# A helical minibinder against a DUF2726 domain-containing protein

## The starting design and how it sits

The starting design is a helical minibinder of 84 residues, set against a DUF2726 domain-containing protein from Alphaproteobacteria. All structures and binding outcomes here are computed predictions, with no assay behind them.

Target sequence: MAQPHGVPDAADQLRTVERVNYGKQRLLRHQESQVFAAVEAAVQEAGLPWRVFAQVSLGEVLTCPDREGFSAINAKRVDFLIADAGFAPVAAIEYQGSGHHLGKAAARDAVKKEALRKAGIGYIEITHHDGPQDVRRAISRLAFTRTLTETGTERRATGG

Starting design: MAEALIALFESAISEFTSLIDNSDPGITDEELLEQLEEPFESILERFDASIGRYSPEERRRIFAAMRRFFREVRRSYIRSRRRR

Folding the sequences together gives this model.
């Protein structure tokens, strides 16, 4: 009958869900969707075998044996994630839209940035001042760096 | 003309290979990548300034040249790492 300590009873959660209302929302706001499309286009133009994902939880792409370390990042998200053909993370991309930044927002961004850095995952910031060519430049730079340092599957030589 | 930008990438193969081959034997991967950043940024600036002028066909040829550049420089980089 009773659940273990600290674990919500699923029957209680169902009763709550039945009692309240839910609405749907867009996964990405308009400007974010434009950036997402630009990243996809840049990857495709460069012929890279990468995939782009939106709204990725860091708990899905980072591991940490220390409980406090994992708790620092497991509920945090990045706007976009680039993964290679094997679904290994290549880089995270954050869109920083037009508007205000509070100093506390900079501290929260630093946590994500440092965790990704330690894991060897790139970190790219795109702002509302950036256009498609800035995104293409960022992706080309990422590809250059990864091409030089990766020891993964080599591309087949083509006969021209 | 697309040929000029294609030639830029093709001539860059020799430039980057030389930079890698002539780097100090004790250089770390991070230090070498830092030395390659500026020359690569120069190529990207010229690419960005020009790419809007080209047709889809011309762009495909230019990107193919860029991918060939990545491949050849990677081969040189891997060879350099193995010797160190």
């Amino acid at each position: 009958m009773a659940q273990p300590h600290g674990v919500p009873d699923a029957a209680d959660q169902l009763r709550t869900v039945e009692r309240v209302n839910y609405g749907k929302q867009r996964l990405l706001r308009h400007q974010e969707s434009q950036v997402f499309a630009a990243v996809e286009a840049a990857v495709q133009e460069a012929g890279l075998p990468w995939r782009v994902f939106a709204q990725v939880s860091l708990g899905e792409v980072l591991t940490c044996p220390d409980r406090e370390g994992f708790s620092a990042i497991n509920a945090k998200r990045v706007d976009f994630l680039i993964a290679d053909a094997g679904f290994a993370p290549v880089a995270a991309i954050e869109y920083q839209g037009s508007g205000h930044h509070l100093g506390k927002a900079a501290a929260r961004d630093a946590v994500k940035k440092e965790a990704l850095r330690k894991a060897g995952i790139g970190y790219i910031e795109i702002t509302h001042h950036d256009g498609p060519q800035d995104v293409r430049r960022a992706i080309s730079r990422l590809a250059f760096t990864r091409t030089l340092t990766e020891t993964g599957t080599e591309r087949r030589a083509t006969g021209g | 003309m697309a040929e000029a930008l294609i030639a830029l990438f093709e001539s860059a193969i020799s430039e980057f290979t030389s930079l890698i081959d002539n780097s100090d034997p004790g250089i770390t991967d991070e230090e070498l990548l830092e030395q390659l950043e500026e020359p690569f940024e120069s190529i990207l600036e010229r690419f960005d300034a020009s790419i809007g002028r080209y047709s889809p066909e011309e762009r495909r040829r230019i990107f193919a040249a860029m991918r060939r550049f990545f491949r050849e420089v990677r081969r040189s980089y891997i060879r350099s790492r193995r010797r160190r």

The binder lies along the target helix that carries Arg136 through Thr149. Binder Phe16, Leu36, Phe40, Phe69 and Phe70 surround target Phe144. To one side, binder Leu33 and Tyr77 meet target Leu148, and binder Arg74 hydrogen-bonds to the backbone of target Thr147. To the other, binder Glu41 and Asp48 form salt bridges with target Arg137, while binder Phe63 and Arg67 reach a neighboring patch around target Ala46.

Each variant is built from the working design, the best so far, and compared with it. Substitutions always refer to the binder.

## The edges of the interface

The first variant combines D48E and Y77F. Asp48, in helix 2, pairs with target Arg137, and Tyr77, in helix 3, rests on target Leu148. The prediction is improved binding, and both substitutions are kept.

Glu48 now forms its salt bridge with target Arg136, while Phe77 retains the Leu148 contact. Binder Val73 joins the group around target Phe144, although binder Phe47 and Arg67 lose packing contacts. The longer acid may reach Arg136 more easily, and a ring without a hydroxyl may suit a leucine better, but their contributions cannot be separated.

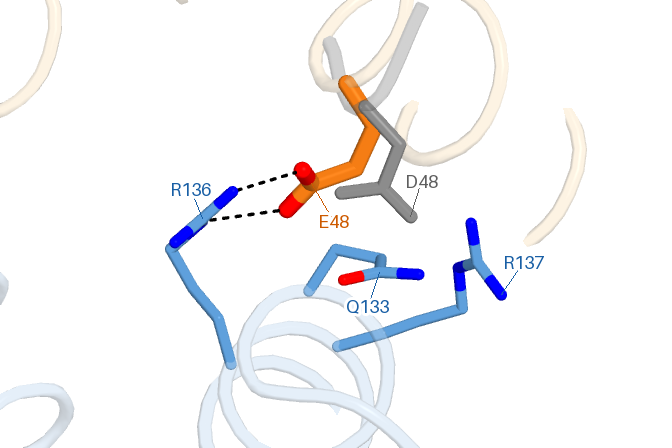
D48E beside target Gln133, Arg136 and Arg137, with the old side chain in gray, the new in orange and target residues in blue. These views use one predicted model apiece and draw its polar contacts as dashes; only those that persist from model to model count as bonds in the text.

P56R and M66Q alter helix 3 residues that have no consistent contact with the target. The result is again better predicted binding, so this becomes the working design. Arg56 remains out of contact and Gln66 only grazes target Ser140. An amide is a reasonable neighbor for a serine hydroxyl, but so little contact does not explain the gain.

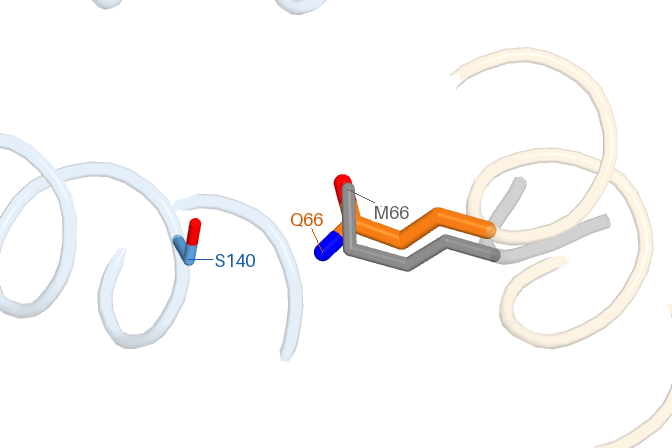
M66Q beside target Ser140.

## Helix 2 along the target helix

L36N replaces a leucine lying against target Phe144, and E45R reverses the charge of binder Glu45, which brushes target Arg137. The pair appears to compromise predicted binding severely and is dropped. No reliable bound structure emerges. A polar amide in a hydrophobic cluster could be responsible, as could a positive charge near a target arginine.

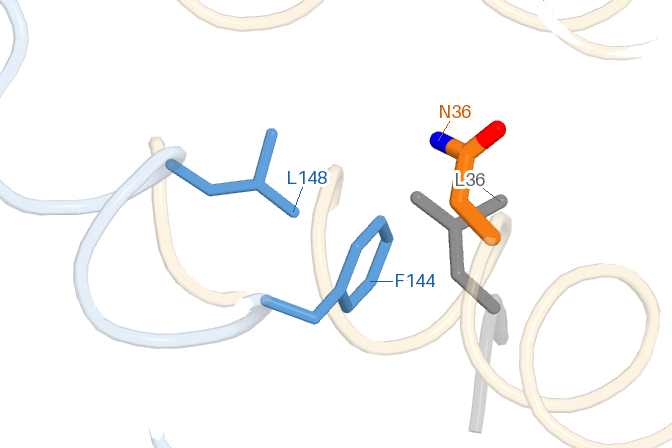
L36N with target Phe144 and Leu148.

L36M revisits the leucine on target Phe144, together with R67E at an arginine that now hydrogen-bonds to the backbone of target Ala46. This variant is modelled as much the weaker binder and is also dropped.

Its placement is again uncertain. Methionine is hydrophobic but may not reproduce leucine's branched shape, and glutamate cannot donate a hydrogen bond to a backbone carbonyl. Both Leu36 replacements come with a second substitution, so neither establishes that leucine is essential.

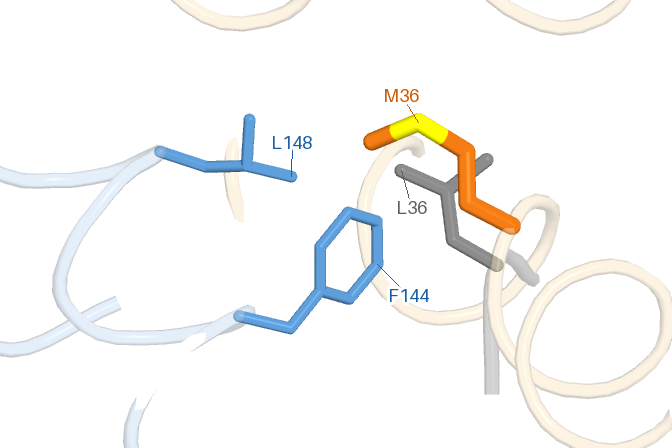
L36M with target Phe144 and Leu148.

L33A shortens a side chain that contacts target Leu148. It comes with E48L, which replaces the glutamate lying against target Gln133, Arg136 and Arg137. Predicted binding comes out about equal to that of the working design, which stays.

Ala33 hardly reaches Leu148. Leu48 gives up the Arg136 salt bridge but lies against both arginines and makes a backbone hydrogen bond with Gln133. Elsewhere, the salt bridge from binder Glu41 to target Arg137 is among the contacts lost. The substitutions may each be neutral, or they may cancel.

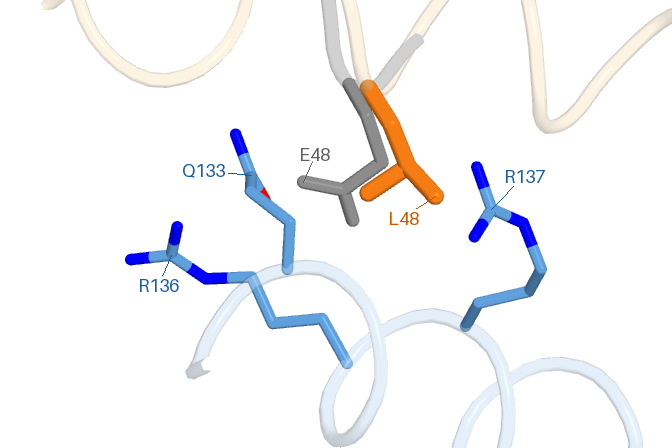
E48L with target Gln133, Arg136 and Arg137.

## Around target Ser140 and Phe144

R59S and F70L both shrink helix 3 side chains. Arg59 forms a salt bridge with target Glu45, and Phe70 covers target Ala143, Phe144 and Thr147. The modelled variant associates far less readily than the working design and is set aside.

Ser59 makes no lasting contact, and Leu70 reaches only Phe144. Losing the charge pair, the broad aromatic cover or both probably accounts for the decline.

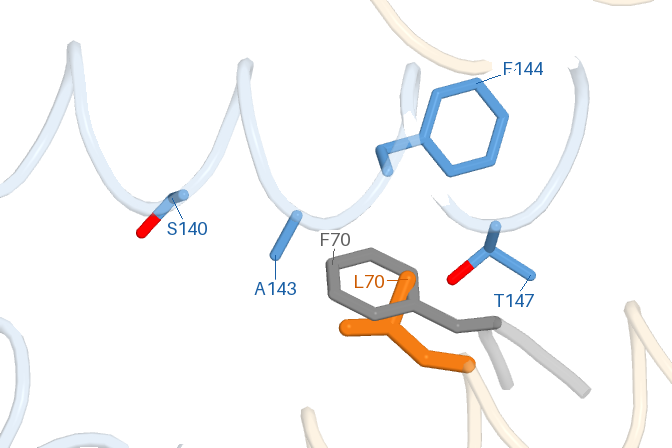
F70L with target Ser140, Ala143, Phe144 and Thr147.

I51D changes a helix 2 residue that skims target Arg136. Its companion, R74Y, replaces the arginine that hydrogen-bonds to the backbone of target Thr147 and Glu150. The prediction is greatly impaired binding, and neither is kept.

There is no dependable bound structure to inspect. Tyrosine is unlikely to reproduce arginine's spread of hydrogen-bond donors, but aspartate, which favors helices poorly, could also unsettle helix 2.

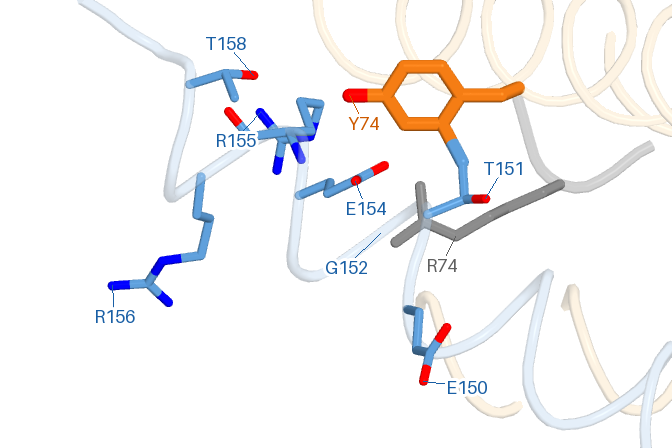
R74Y with target Glu150, Thr151, Gly152, Glu154, Arg155, Arg156 and Thr158.

I51E puts a longer acid in place of the isoleucine near target Arg136, while V73L enlarges a valine touching target Phe144 and Leu148. The result is far poorer predicted binding, so the working design stands. Once more the binder cannot be placed with confidence. Leucine may crowd a space that fits valine, or Ile51 may support the binder's own fold in a way neither acid can.

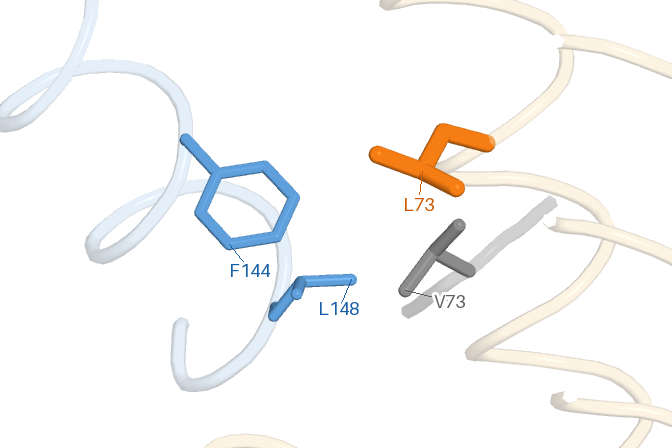
V73L with target Phe144 and Leu148.

L44F and E48I lie one turn apart on helix 2. Leu44 contacts target Arg137 and Ser140, and Glu48 pairs with target Arg136. Together they appear to weaken predicted binding sharply and are discarded.

Phe44 touches only Ser140. Ile48 keeps the glutamate's neighbors without its salt bridge. Binder Glu41 and Arg59 also lose their salt bridges, and binder Phe63 leaves target Ala46. Such scattered losses suggest that the bulky ring or the β-branched isoleucine shifts how the binder sits.

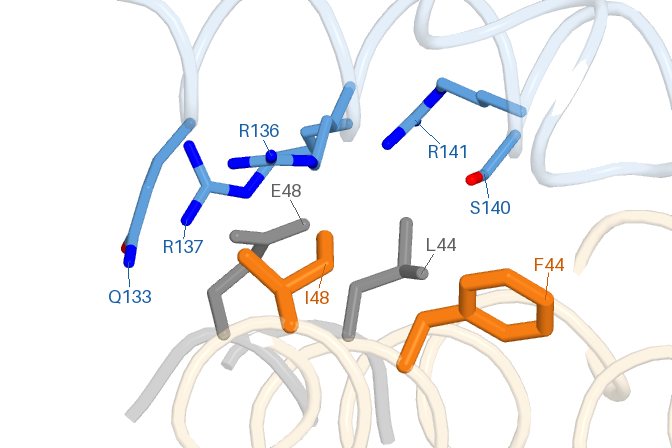
L44F and E48I with target Gln133, Arg136, Arg137, Ser140 and Arg141.

F69Y, made alone, adds a hydroxyl to a helix 3 ring that lies against target Phe144. This variant is predicted to be by far the weaker binder and is not kept. It has no convincing bound arrangement. The hydroxyl probably finds too little room, or no hydrogen-bond partner, in the hydrophobic cluster.

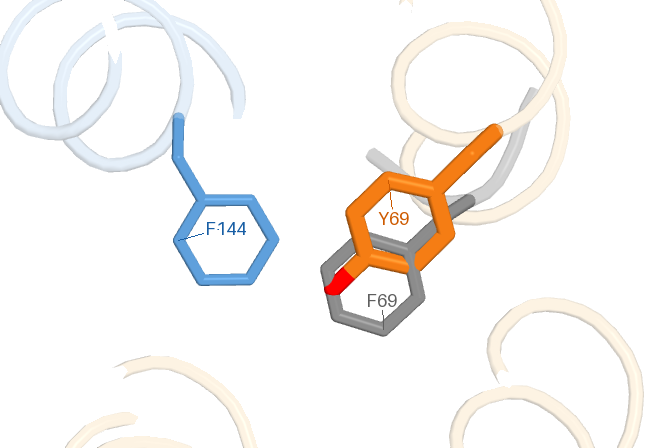
F69Y beside target Phe144.

## The end facing target Glu45 and Arg136

E34R changes a helix 2 residue with no sustained target contact, and F63Y alters the ring resting on target Glu45 and Ala46. Predicted binding comes out stronger, and both enter the working design.

Arg34 makes no regular contact, Tyr63 keeps the same partners, and binder Glu41 gains packing against target Arg141. A hydroxyl is plausibly easier to accommodate beside a glutamate than beside Phe144, but the contacts do not reveal which substitution helps.

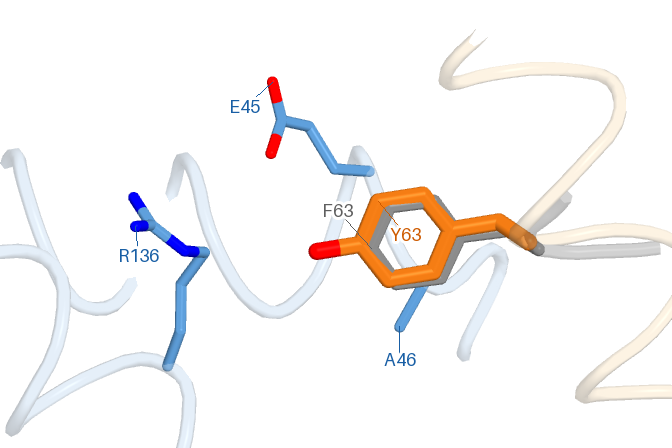
F63Y with target Glu45, Ala46 and Arg136.

E48R reverses the charge that pairs with target Arg136, and it is combined with F69Y at the ring on target Phe144. The modelled variant associates much less readily and is dropped. No trustworthy bound structure results. Repulsion from the target arginines is plausible, but F69Y was already very damaging alone, so little can be concluded about Arg48.

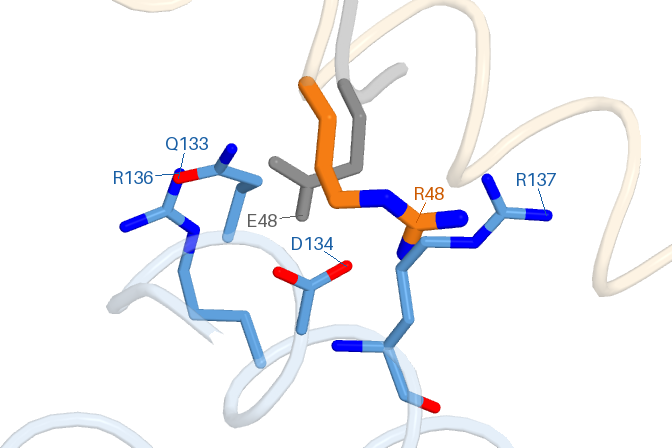
E48R laid onto the earlier design's pose, with target Gln133, Asp134, Arg136 and Arg137.

E48L now returns by itself, again replacing the glutamate that pairs with target Arg136. The prediction is improved binding, and the substitution is carried forward.

Leu48 lies against target Arg136 and Arg137 and makes a backbone hydrogen bond with Gln133. The gain comes even though binder Glu41 loses its salt bridge to Arg137 and binder Arg59 approaches the like-charged Arg136. Arginine has a hydrocarbon stem, and covering it may be worth more here than an exposed charge pair. L33A may have masked this benefit earlier, although the working design has also changed since then.

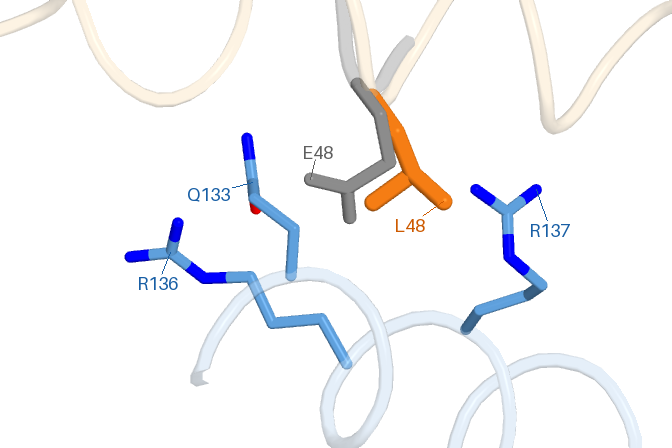
E48L with target Gln133, Arg136 and Arg137.

## The side facing target Thr147 and Leu148

L33G removes the side chain contacting target Leu148 and Thr149, while F69M replaces the ring on target Phe144. Predicted binding is essentially unaffected, and the working design is retained.

Gly33 scarcely touches Leu148, but binder Leu36 now reaches it, perhaps compensating. Met69 keeps the Phe144 contact. Set beside F69Y, this suggests that position 69 needs a nonpolar side chain that fits, though not necessarily a ring.

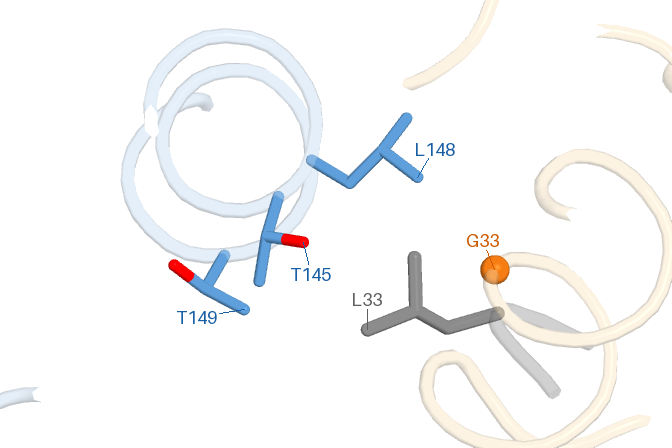
L33G with target Thr145, Leu148 and Thr149.

R71L replaces a helix 3 arginine in marginal contact with target Thr147. It appears neutral for predicted binding and is not adopted. Leu71 makes equally little contact, as befits a peripheral position, and binder Arg67 loses its packing on target Gly47 without evident cost.

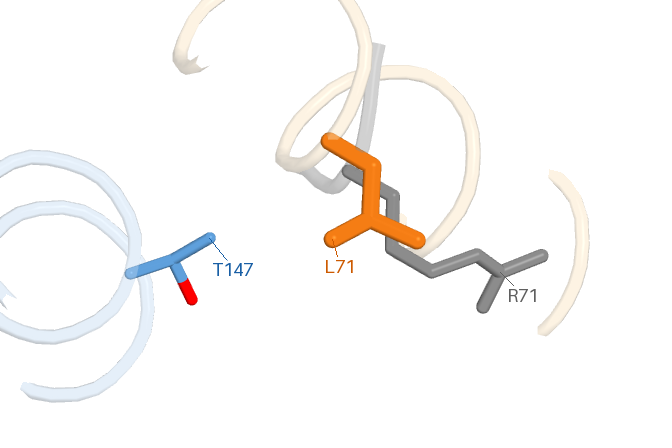
R71L beside target Thr147.

L44D puts an acid in place of the leucine on target Arg137 and Ser140. With it, R74Y replaces the arginine that hydrogen-bonds to the target backbone at Thr147 and Glu150 and now also pairs with target Glu154. This variant is modelled as a much weaker binder and is set aside.

Asp44 only brushes Ser140 and forms no salt bridge with Arg137. Tyr74 lies against Thr147 and Leu148 but loses all of the arginine's polar bonds, and binder Phe77 leaves Leu148. Either substitution could explain the decline.

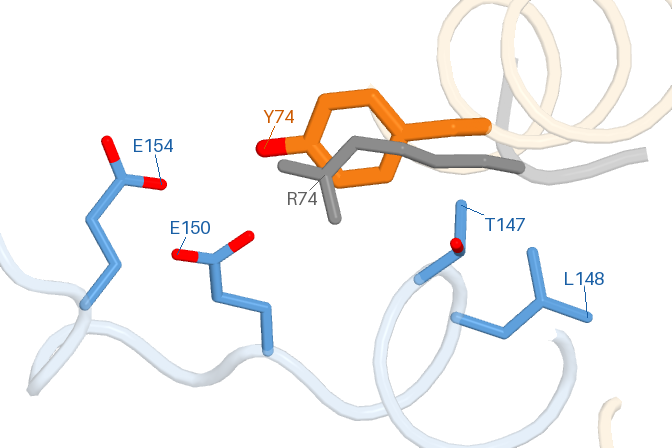
R74Y with target Thr147, Leu148, Glu150 and Glu154.

## What this target wants from a binder

The best design overall carries E34R, D48L, P56R, F63Y, M66Q and Y77F. It is predicted to bind far better than the starting design, with a confidently modelled interface.

Final design: MAEALIALFESAISEFTSLIDNSDPGITDEELLRQLEEPFESILERFLASIGRYSREERRRIYAAQRRFFREVRRSFIRSRRRR

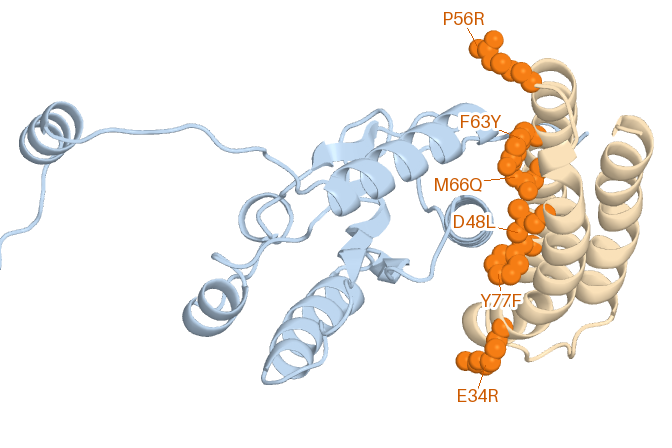
The whole final complex, with the target in pale blue, the binder in pale orange and side chains that differ from the start as orange spheres.

The predictions favor a close-fitting hydrophobic enclosure for target Phe144, supplied by binder Phe16, Leu36, Phe40, Phe69 and Phe70, with Val73 and Phe77 covering target Leu148. Position 69 accepts methionine, at least alongside Gly33, but not tyrosine. Positions 33 and 71 look more forgiving.

Against target Arg136 and Arg137, they favor leucines at binder positions 44 and 48, with direct evidence for leucine over glutamate at 48. A charged target residue therefore does not always call for the opposite charge.

Polar contacts border this hydrophobic center. Binder Glu41 pairs with target Arg141, binder Arg59 with target Glu45, and binder Gln66 hydrogen-bonds to target Ser140. Binder Tyr63 and Arg67 hold the patch around target Ala46, while binder Arg74 engages target Glu154 and the backbone of Thr147 and Glu150.

The clearest thing to avoid is an added hydroxyl at position 69. The predictions also disfavor variants that replace Leu36, Leu44 or Ile51, shrink Phe70, enlarge Val73, or give up Arg59, Arg67 or Arg74, though each of those warnings rests on paired substitutions.